The binder covers a patch of a META domain-containing protein from an unclassified Methylocystis, where the exposed edge of a beta strand runs between loops. The patch offers backbone hydrogen bonds, hydrophobic methionines and long, charged arginines.

The target: MRLFATGAAYALLALFSVTTARAADDSIVGEWRVERLDGAPLVPGSTATMQFAADGRVGGKGSCNRYGSGYTIDGDSISFTGAMATRMACAPALMRQEARFLSVFSGEARWTIDHDTLTLKGETGVIVHAKRSTRG

The starting design, a 75-residue minibinder: QTLAERFRKLVKENGLSILEAIEILRREKVSFILEVYVEDGKVRFALNGEELDDLEADEEEMQFFRDFFGDDLEQ

Here is the predicted structure of the unmutated complex.
Amino acid sequence: MRLFATGAAYALLALFSVTTARAADDSIVGEWRVERLDGAPLVPGSTATMQFAADGRVGGKGSCNRYGSGYTIDGDSISFTGAMATRMACAPALMRQEARFLSVFSGEARWTIDHDTLTLKGETGVIVHAKRSTRG
Amino acid sequence: QTLAERFRKLVKENGLSILEAIEILRREKVSFILEVYVEDGKVRFALNGEELDDLEADEEEMQFFRDFFGDDLEQ
Repeated sequence: MRLFATGAAYALLALFSVTTARAADDSIVGEWRVERLDGAPLVPGSTATMQFAADGRVGGKGSCNRYGSGYTIDGDSISFTGAMATRMACAPALMRQEARFLSVFSGEARWTIDHDTLTLKGETGVIVHAKRSTRG
Repeated sequence: QTLAERFRKLVKENGLSILEAIEILRREKVSFILEVYVEDGKVRFALNGEELDDLEADEEEMQFFRDFFGDDLEQ
């Protein structure tokens, strides 16, 4: 057997990896706590979270309400489809924060991860910065 | 026509359940936010902020929403 045949087999495997390995589930999948929205910290004492599941679901707490959506990844873009949320009233500042945060799920967003920080930039111009949650 | 008017037609005119209409929009990659809330003891819906006060969930759909949202739908 010549080494060239072995090299061709590796090249074919590499081509398969390139064409099929575009799901970014190995980096966005997990739990995230929102720290900043449009560059400002959240309302004191409030919480907004995102859990991205490997099966293409995302959900969490928007501040007052639970929400969920589908997502798909295509390179630097993430598409959100079918977002659902409850509509409980709470303090006006929290409702404004929640509406702004949830607007990231109203279409496509650009996503990046730098260490343990996820940045989402939505079509509405919303910018979400979230830290990966450490869980036991 | 708004997405809410389209959604209403899927349910009222085409006879789809709310969950079936959601799935159609998801398959078409339509972006939307559906709000699910309790008003006057009934579950109500708004799509992209437009209220759909003439739509009602059936018993199976109610169980899905309760499981999905938990205490947020408590009344």

The binder's first strand pairs with target Ala83 and Ala85, with helices resting alongside. All structures and outcomes here are computed predictions, not measurements. Each step mutates the running best, and residues belong to the binder unless marked as the target's.

## Step 1: K29G and E35H

Lys29, in a loop, grazes target Thr81, while Glu35, on the strand, forms a salt bridge with target Arg87. I'd call this pair a predicted winner for binding, and both mutations carry forward.

Gly29 makes no lasting contact, His35 lies against target Ala85 and Arg87, and Phe68 trades target Met84 for contacts with target Arg66 and Tyr67. Glycine may relax the loop, or the histidine ring may suit the arginine, but their effects can't be separated.

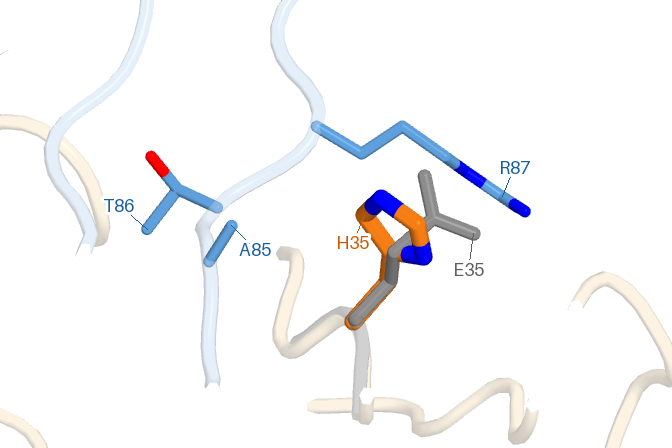
E35H beside target Ala85, Thr86 and Arg87, with the old side chain gray, the new one orange and the target's residues blue. Dashes in these pictures mark polar contacts in a single prediction; the description keeps to bonds found in a majority of the models.

## Step 2: S31F and V36S

Loop residue Ser31 hydrogen bonds to the backbone of target Ser106, and Val36 pairs backbone to backbone with target Ala85. Per the model, these mutations probably lower affinity sharply, so they are dropped.

The binder can no longer be placed reliably. Serine favors strands less than valine does, and phenylalanine may crowd the loop, though both explanations are guesses.

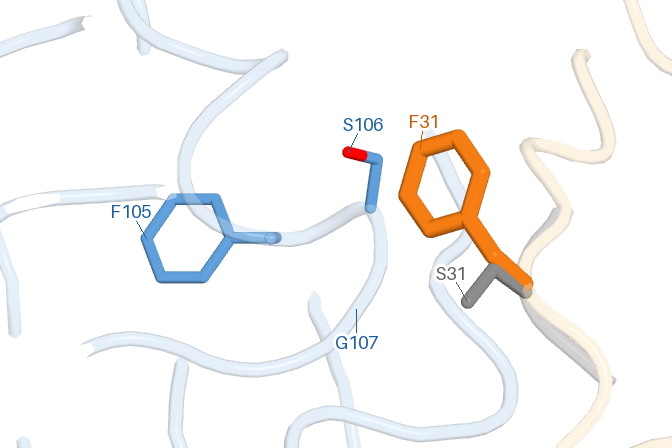
S31F laid onto the earlier design's pose, near target Phe105, Ser106 and Gly107.

## Step 3: K9E and Y37F

Lys9, in the first helix, has no regular target partner. Tyr37, on the strand, leans on target Arg87 and hydrogen bonds to it. If both mutations are made, predicted binding is comparable, and the running best stands.

Glu9 stays out of the interface, and Phe37 still meets the arginine, suggesting that the hydroxyl is dispensable.

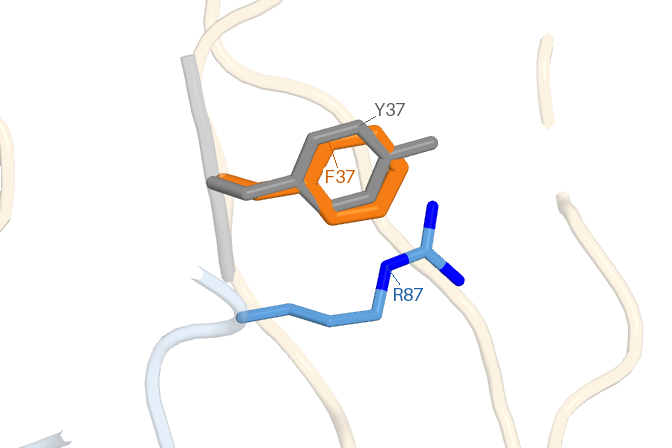
Y37F next to target Arg87.

## Step 4: F64L and L73M

Phe64, in the third helix, touches target Met84, and Leu73, in the fourth, touches target Thr86. Once these mutations are introduced, the modelled interaction weakens, and neither is kept.

Leu64 loses the methionine, and Met73 only brushes the threonine. Looser packing at either site could be responsible.

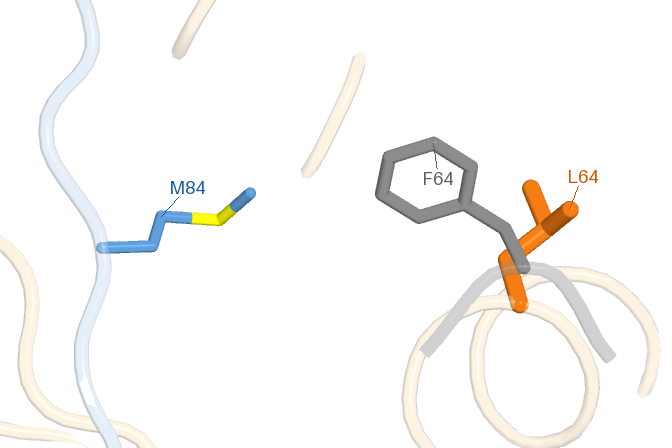
F64L next to target Met84.

## Step 5: R26L and F69M

Arg26, in the second helix, rests on target Thr81. Loop residue Phe69 spans target Arg66, Met84, Ala85 and Thr86. Relative to the running best, the pair makes the predicted interaction much weaker and is discarded.

Leu26 retains its contact. Met69 touches target Thr86 and makes a backbone hydrogen bond to target Arg66, but leaves target Met84 and Ala85. Neighboring phenylalanines pick up those contacts, apparently without making up the loss.

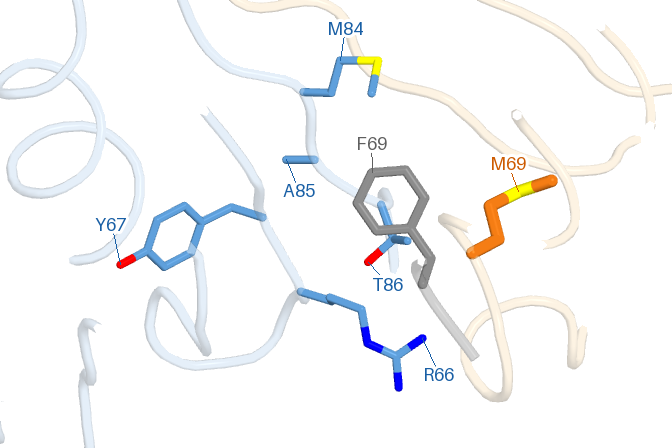
F69M among target Arg66, Tyr67, Met84, Ala85 and Thr86.

## Step 6: D72N and Q75N

Asp72, in the fourth helix, hydrogen bonds to target Thr86 and the backbone of target Arg66, and also touches target Met88. Terminal Gln75 has no stable contact. I'd call this pair a heavy loser for predicted binding, and it goes no further.

Asn72 keeps the backbone bond and reaches target Asn65, but gives up the threonine bond and the methionine. Since Asn75 stays unengaged, position 72 is the likelier cause.

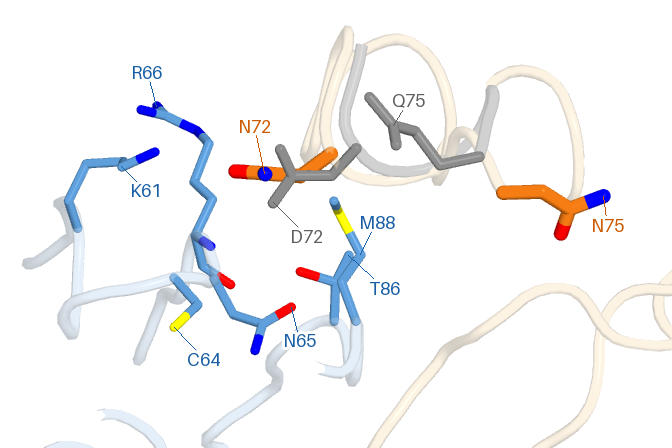
D72N and Q75N with target Asn65, Arg66, Thr86 and Met88.

## Step 7: S31K and V36F

Ser31 bonds to the backbone of target Ser106, and Val36 pairs with target Ala85. Per the model, these mutations probably cut affinity severely, so the running best is unchanged.

Lys31 gains a salt bridge to target Glu123, while Phe36 covers target Met84 through Thr86 and extends the pairing to target Arg87. However, Phe68 and Asp72 lose hydrogen bonds. The bulky ring may gain its contacts at its neighbors' expense.

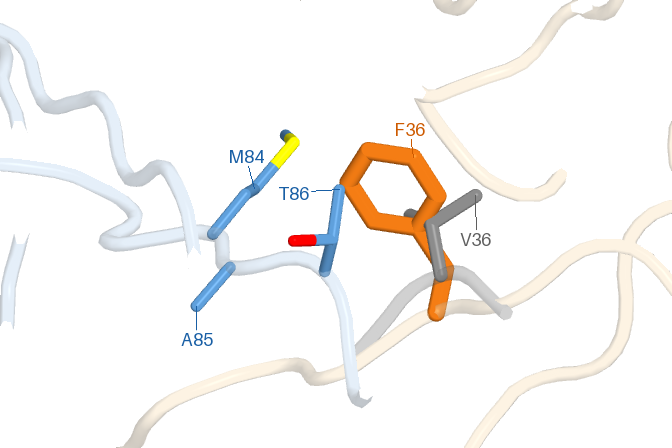
V36F against target Met84, Ala85 and Thr86.

## Step 8: Y37F and E61D

Tyr37 contacts target Arg87 and hydrogen bonds to it, whereas Glu61, in the third helix, has no persistent partner. If these mutations are made, binding is expected to be better. Both join the running best.

Phe37 stays against the arginine without the bond, and Asp61 remains outside the interface. Y37F was neutral alongside K9E, so the accompanying mutation seems to matter, but the contacts don't show why.

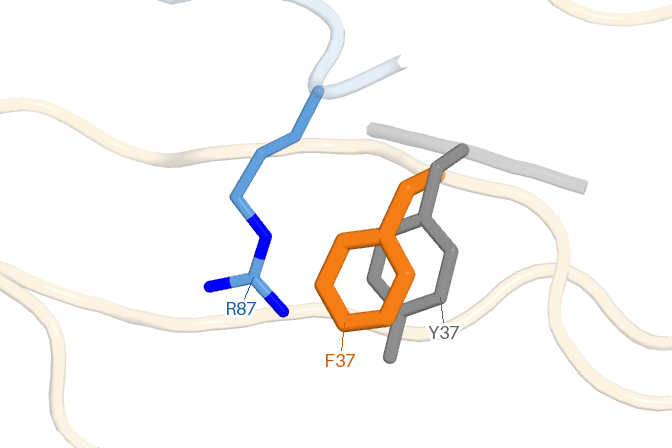
Y37F beside target Arg87.

## Step 9: F37M and F65Y

Phe37 lies against target Arg87, and Phe65, in the third helix, skims target Met84. Once the pair is introduced, the computed interaction weakens greatly, and both mutations are set aside.

Met37 still reaches the arginine and Tyr65 settles onto the methionine, but Ile33 leaves target Ser106 and Asp72 loses its bond to target Thr86. Either the missing ring or the added hydroxyl might disturb the fit.

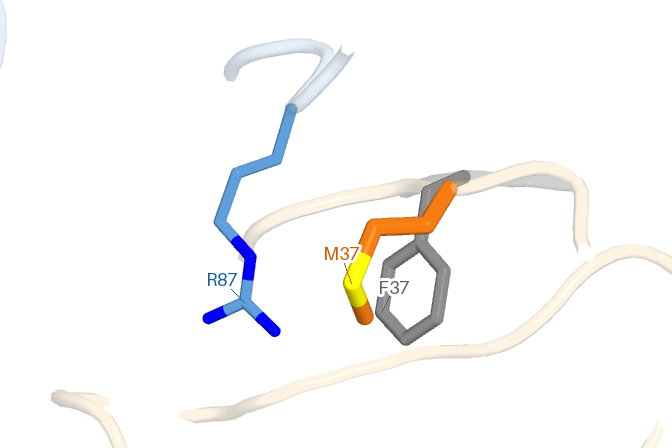
F37M beside target Arg87.

## Step 10: R26H and D72S

Arg26 touches target Thr81, while Asp72 bonds to target Arg66 and Thr86 and contacts target Met88. Relative to the running best, these mutations make the modelled interaction far weaker. Neither is retained.

His26 adds a hydrogen bond to target Thr81, but Ser72 loses the aspartate's bonds and the methionine contact. Serine may be too small to offer packing in exchange.

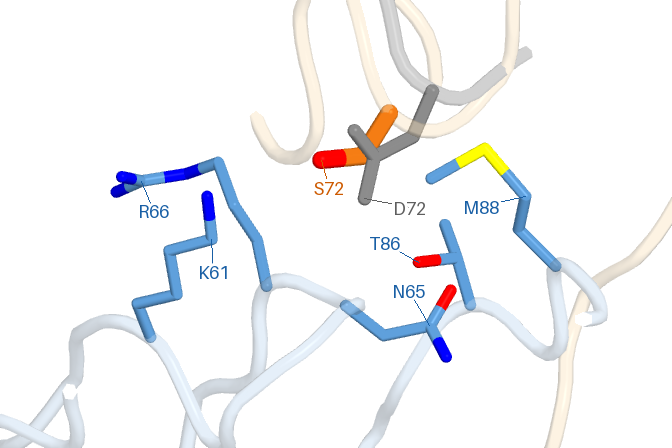
D72S near target Arg66, Thr86 and Met88.

## Step 11: F32L and V36W

Phe32, just before the strand, covers target Gly82 and pairs with the backbone of target Ala83. Val36 pairs with target Ala85. I'd call this a big loser for predicted binding, and it is dropped.

No dependable binding arrangement emerges. Tryptophan may be too large here, although losing the Phe32 ring could also contribute.

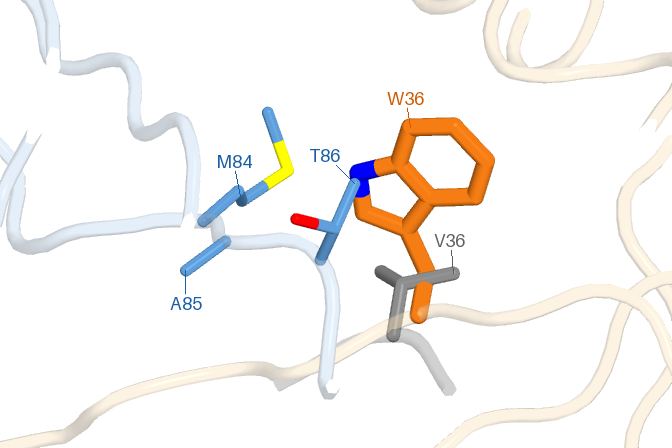
V36W with target Met84, Ala85 and Thr86.

## Step 12: H35Y and Q75I

His35 sits against target Ala85 and Arg87, and Gln75 now reaches target Met88. Per the model, the pair probably leaves affinity about the same, so it isn't adopted.

Tyr35 keeps the histidine's partners, Ile75 disengages, and Phe32 loses its backbone bond to target Ala83. Position 35 seems to accept either ring.

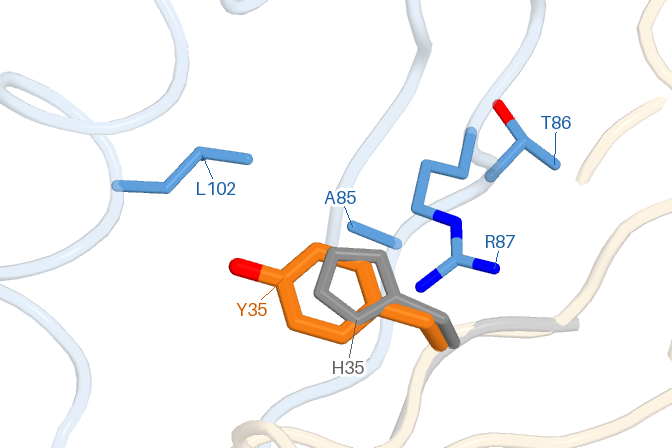
H35Y near target Ala85, Thr86, Arg87 and Leu102.

## Step 13: R26F and L34A

Arg26 contacts target Thr81. Leu34 pairs with target Ala83 and Ala85 and touches target Met84. If these mutations are made, predicted binding is much poorer, and the running best stays.

Phe26 covers target Thr81 and Gly82, and Ala34 preserves the leucine's partners, yet Phe32 and Ile33 lose contacts. A smaller side chain might support the strand less well, or the arginine may be missed.

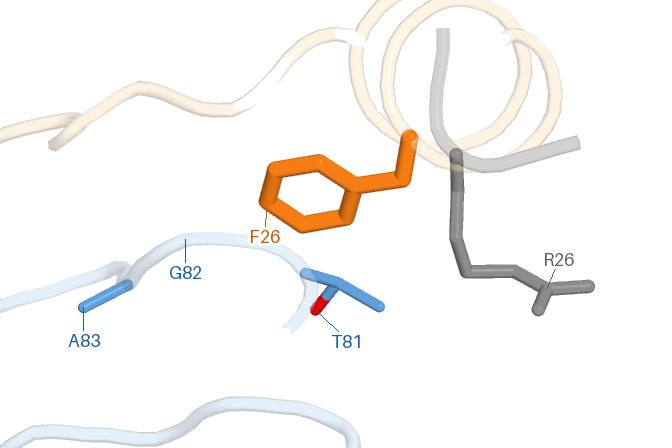
R26F beside target Thr81, Gly82 and Ala83.

## Step 14: F69N and D72L

Phe69 spreads across target Arg66 and Met84 through Thr86. Asp72 bonds to target Arg66 and Thr86 and touches target Met88. Once both mutations are introduced, the predicted interaction strengthens, giving a new running best.

Asn69 now supplies the hydrogen bond to target Thr86, and Leu72 nestles against target Thr86 and Met88. The positions appear to swap polar and hydrophobic roles, which may explain why the aspartate can go this time. Farther away, Glu23 gains a salt bridge to target Arg57, while Glu51 loses its bridge to target Arg87.

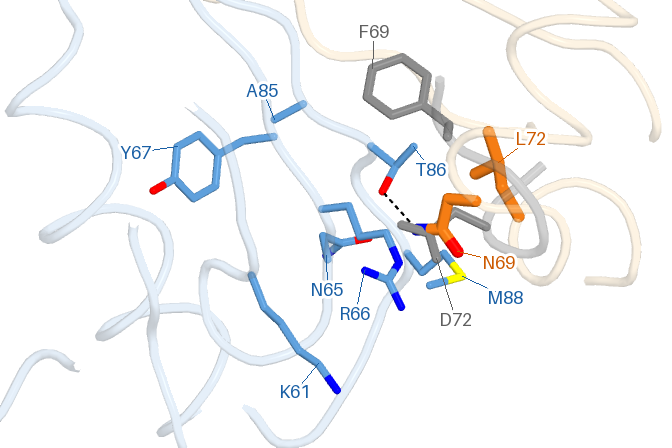
F69N and D72L with target Arg66, Ala85, Thr86 and Met88.

## Step 15: F68L and N69M

Phe68, in the third helix, contacts target Arg66, Tyr67, Met84 and Thr86, and Asn69 bonds to that threonine. Relative to the running best, the pair makes the computed interaction much weaker and is rejected.

The binder shifts, leaving Leu68 touching only target Gly68. Met69 makes a backbone bond to target Arg66, but the threonine bond and Glu23's salt bridge disappear. The ring and the amide may have helped hold the binder in position.

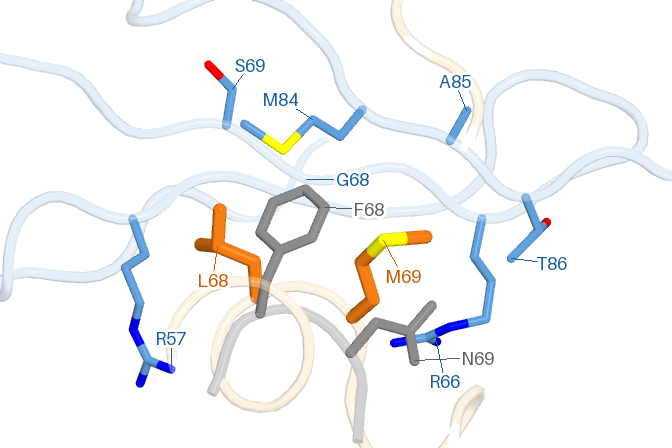
F68L and N69M, with the old binder laid onto the new pose, near target Arg66, Gly68, Met84 and Thr86.

## Step 16: R26Q and L34I

Arg26 now lies along target Ser69, Thr81 and Gly82 and bonds to the glycine's backbone, close to the positive charge of target Arg57. Leu34 pairs with target Ala83 and Ala85. I'd call these mutations a major loser for predicted binding, and they are left behind.

Gln26 bonds to the backbone of target Thr81 instead, and Ile34 maintains the pairing. Ile22 loses its packing and Glu23 its salt bridge, so an unsettled second helix may outweigh any relief from charge repulsion.

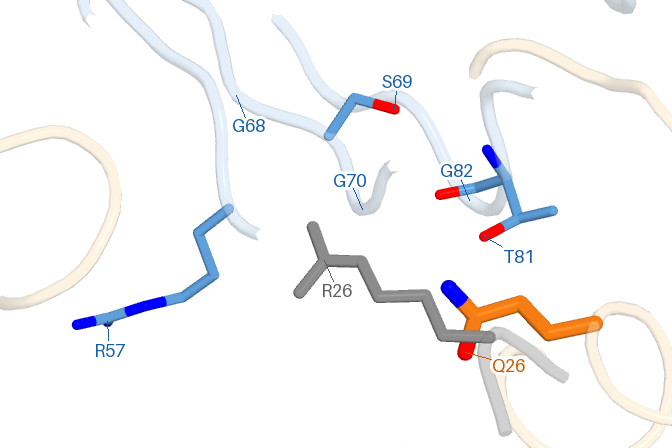
R26Q near target Arg57, Ser69, Thr81 and Gly82.

## What the predictions favor

The overall best design comes from step 14 and carries K29G, E35H, Y37F, E61D, F69N and D72L. It is predicted to bind far better than the start, with a confidently modelled interface.

Its sequence: QTLAERFRKLVKENGLSILEAIEILRREGVSFILHVFVEDGKVRFALNGEELDDLEADEEDMQFFRDFNGDLLEQ

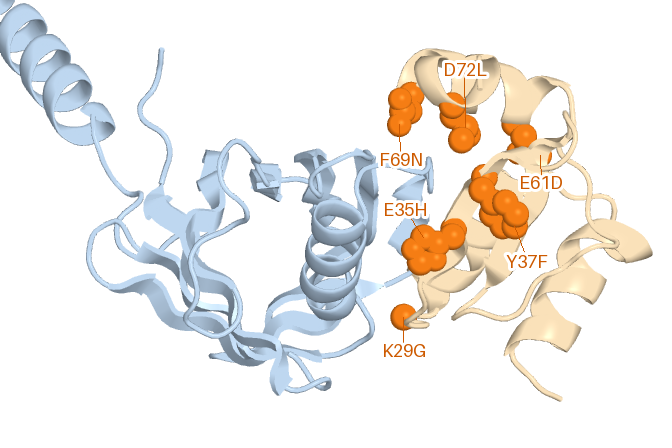
The whole final complex, with the target pale blue, the binder pale orange and side chains that differ from the start as orange spheres.

The predictions favor a binder whose backbone at positions 32, 34 and 36 pairs with target Ala83, Ala85 and Arg87. Because mutations came in pairs, individual side-chain preferences are inferences. Along this stretch, they point to keeping Ser31, Phe32, Leu34 and the compact Val36, with rings at 35 and 37 against target Arg87.

Around the strand, the favored arrangement has Arg26 over target Thr81 and Gly82, and phenylalanines at 64, 65 and 68 surrounding target Met84. Positions 69 and 72 seem to need one hydrogen-bonding partner for target Thr86 and one hydrophobic side chain, with Asn69 and Leu72 the best combination tried.

The predictions argue against serine or large aromatics at 36, methionine at 69, trimming the interface phenylalanines, and removing the bond to target Thr86 without replacing it.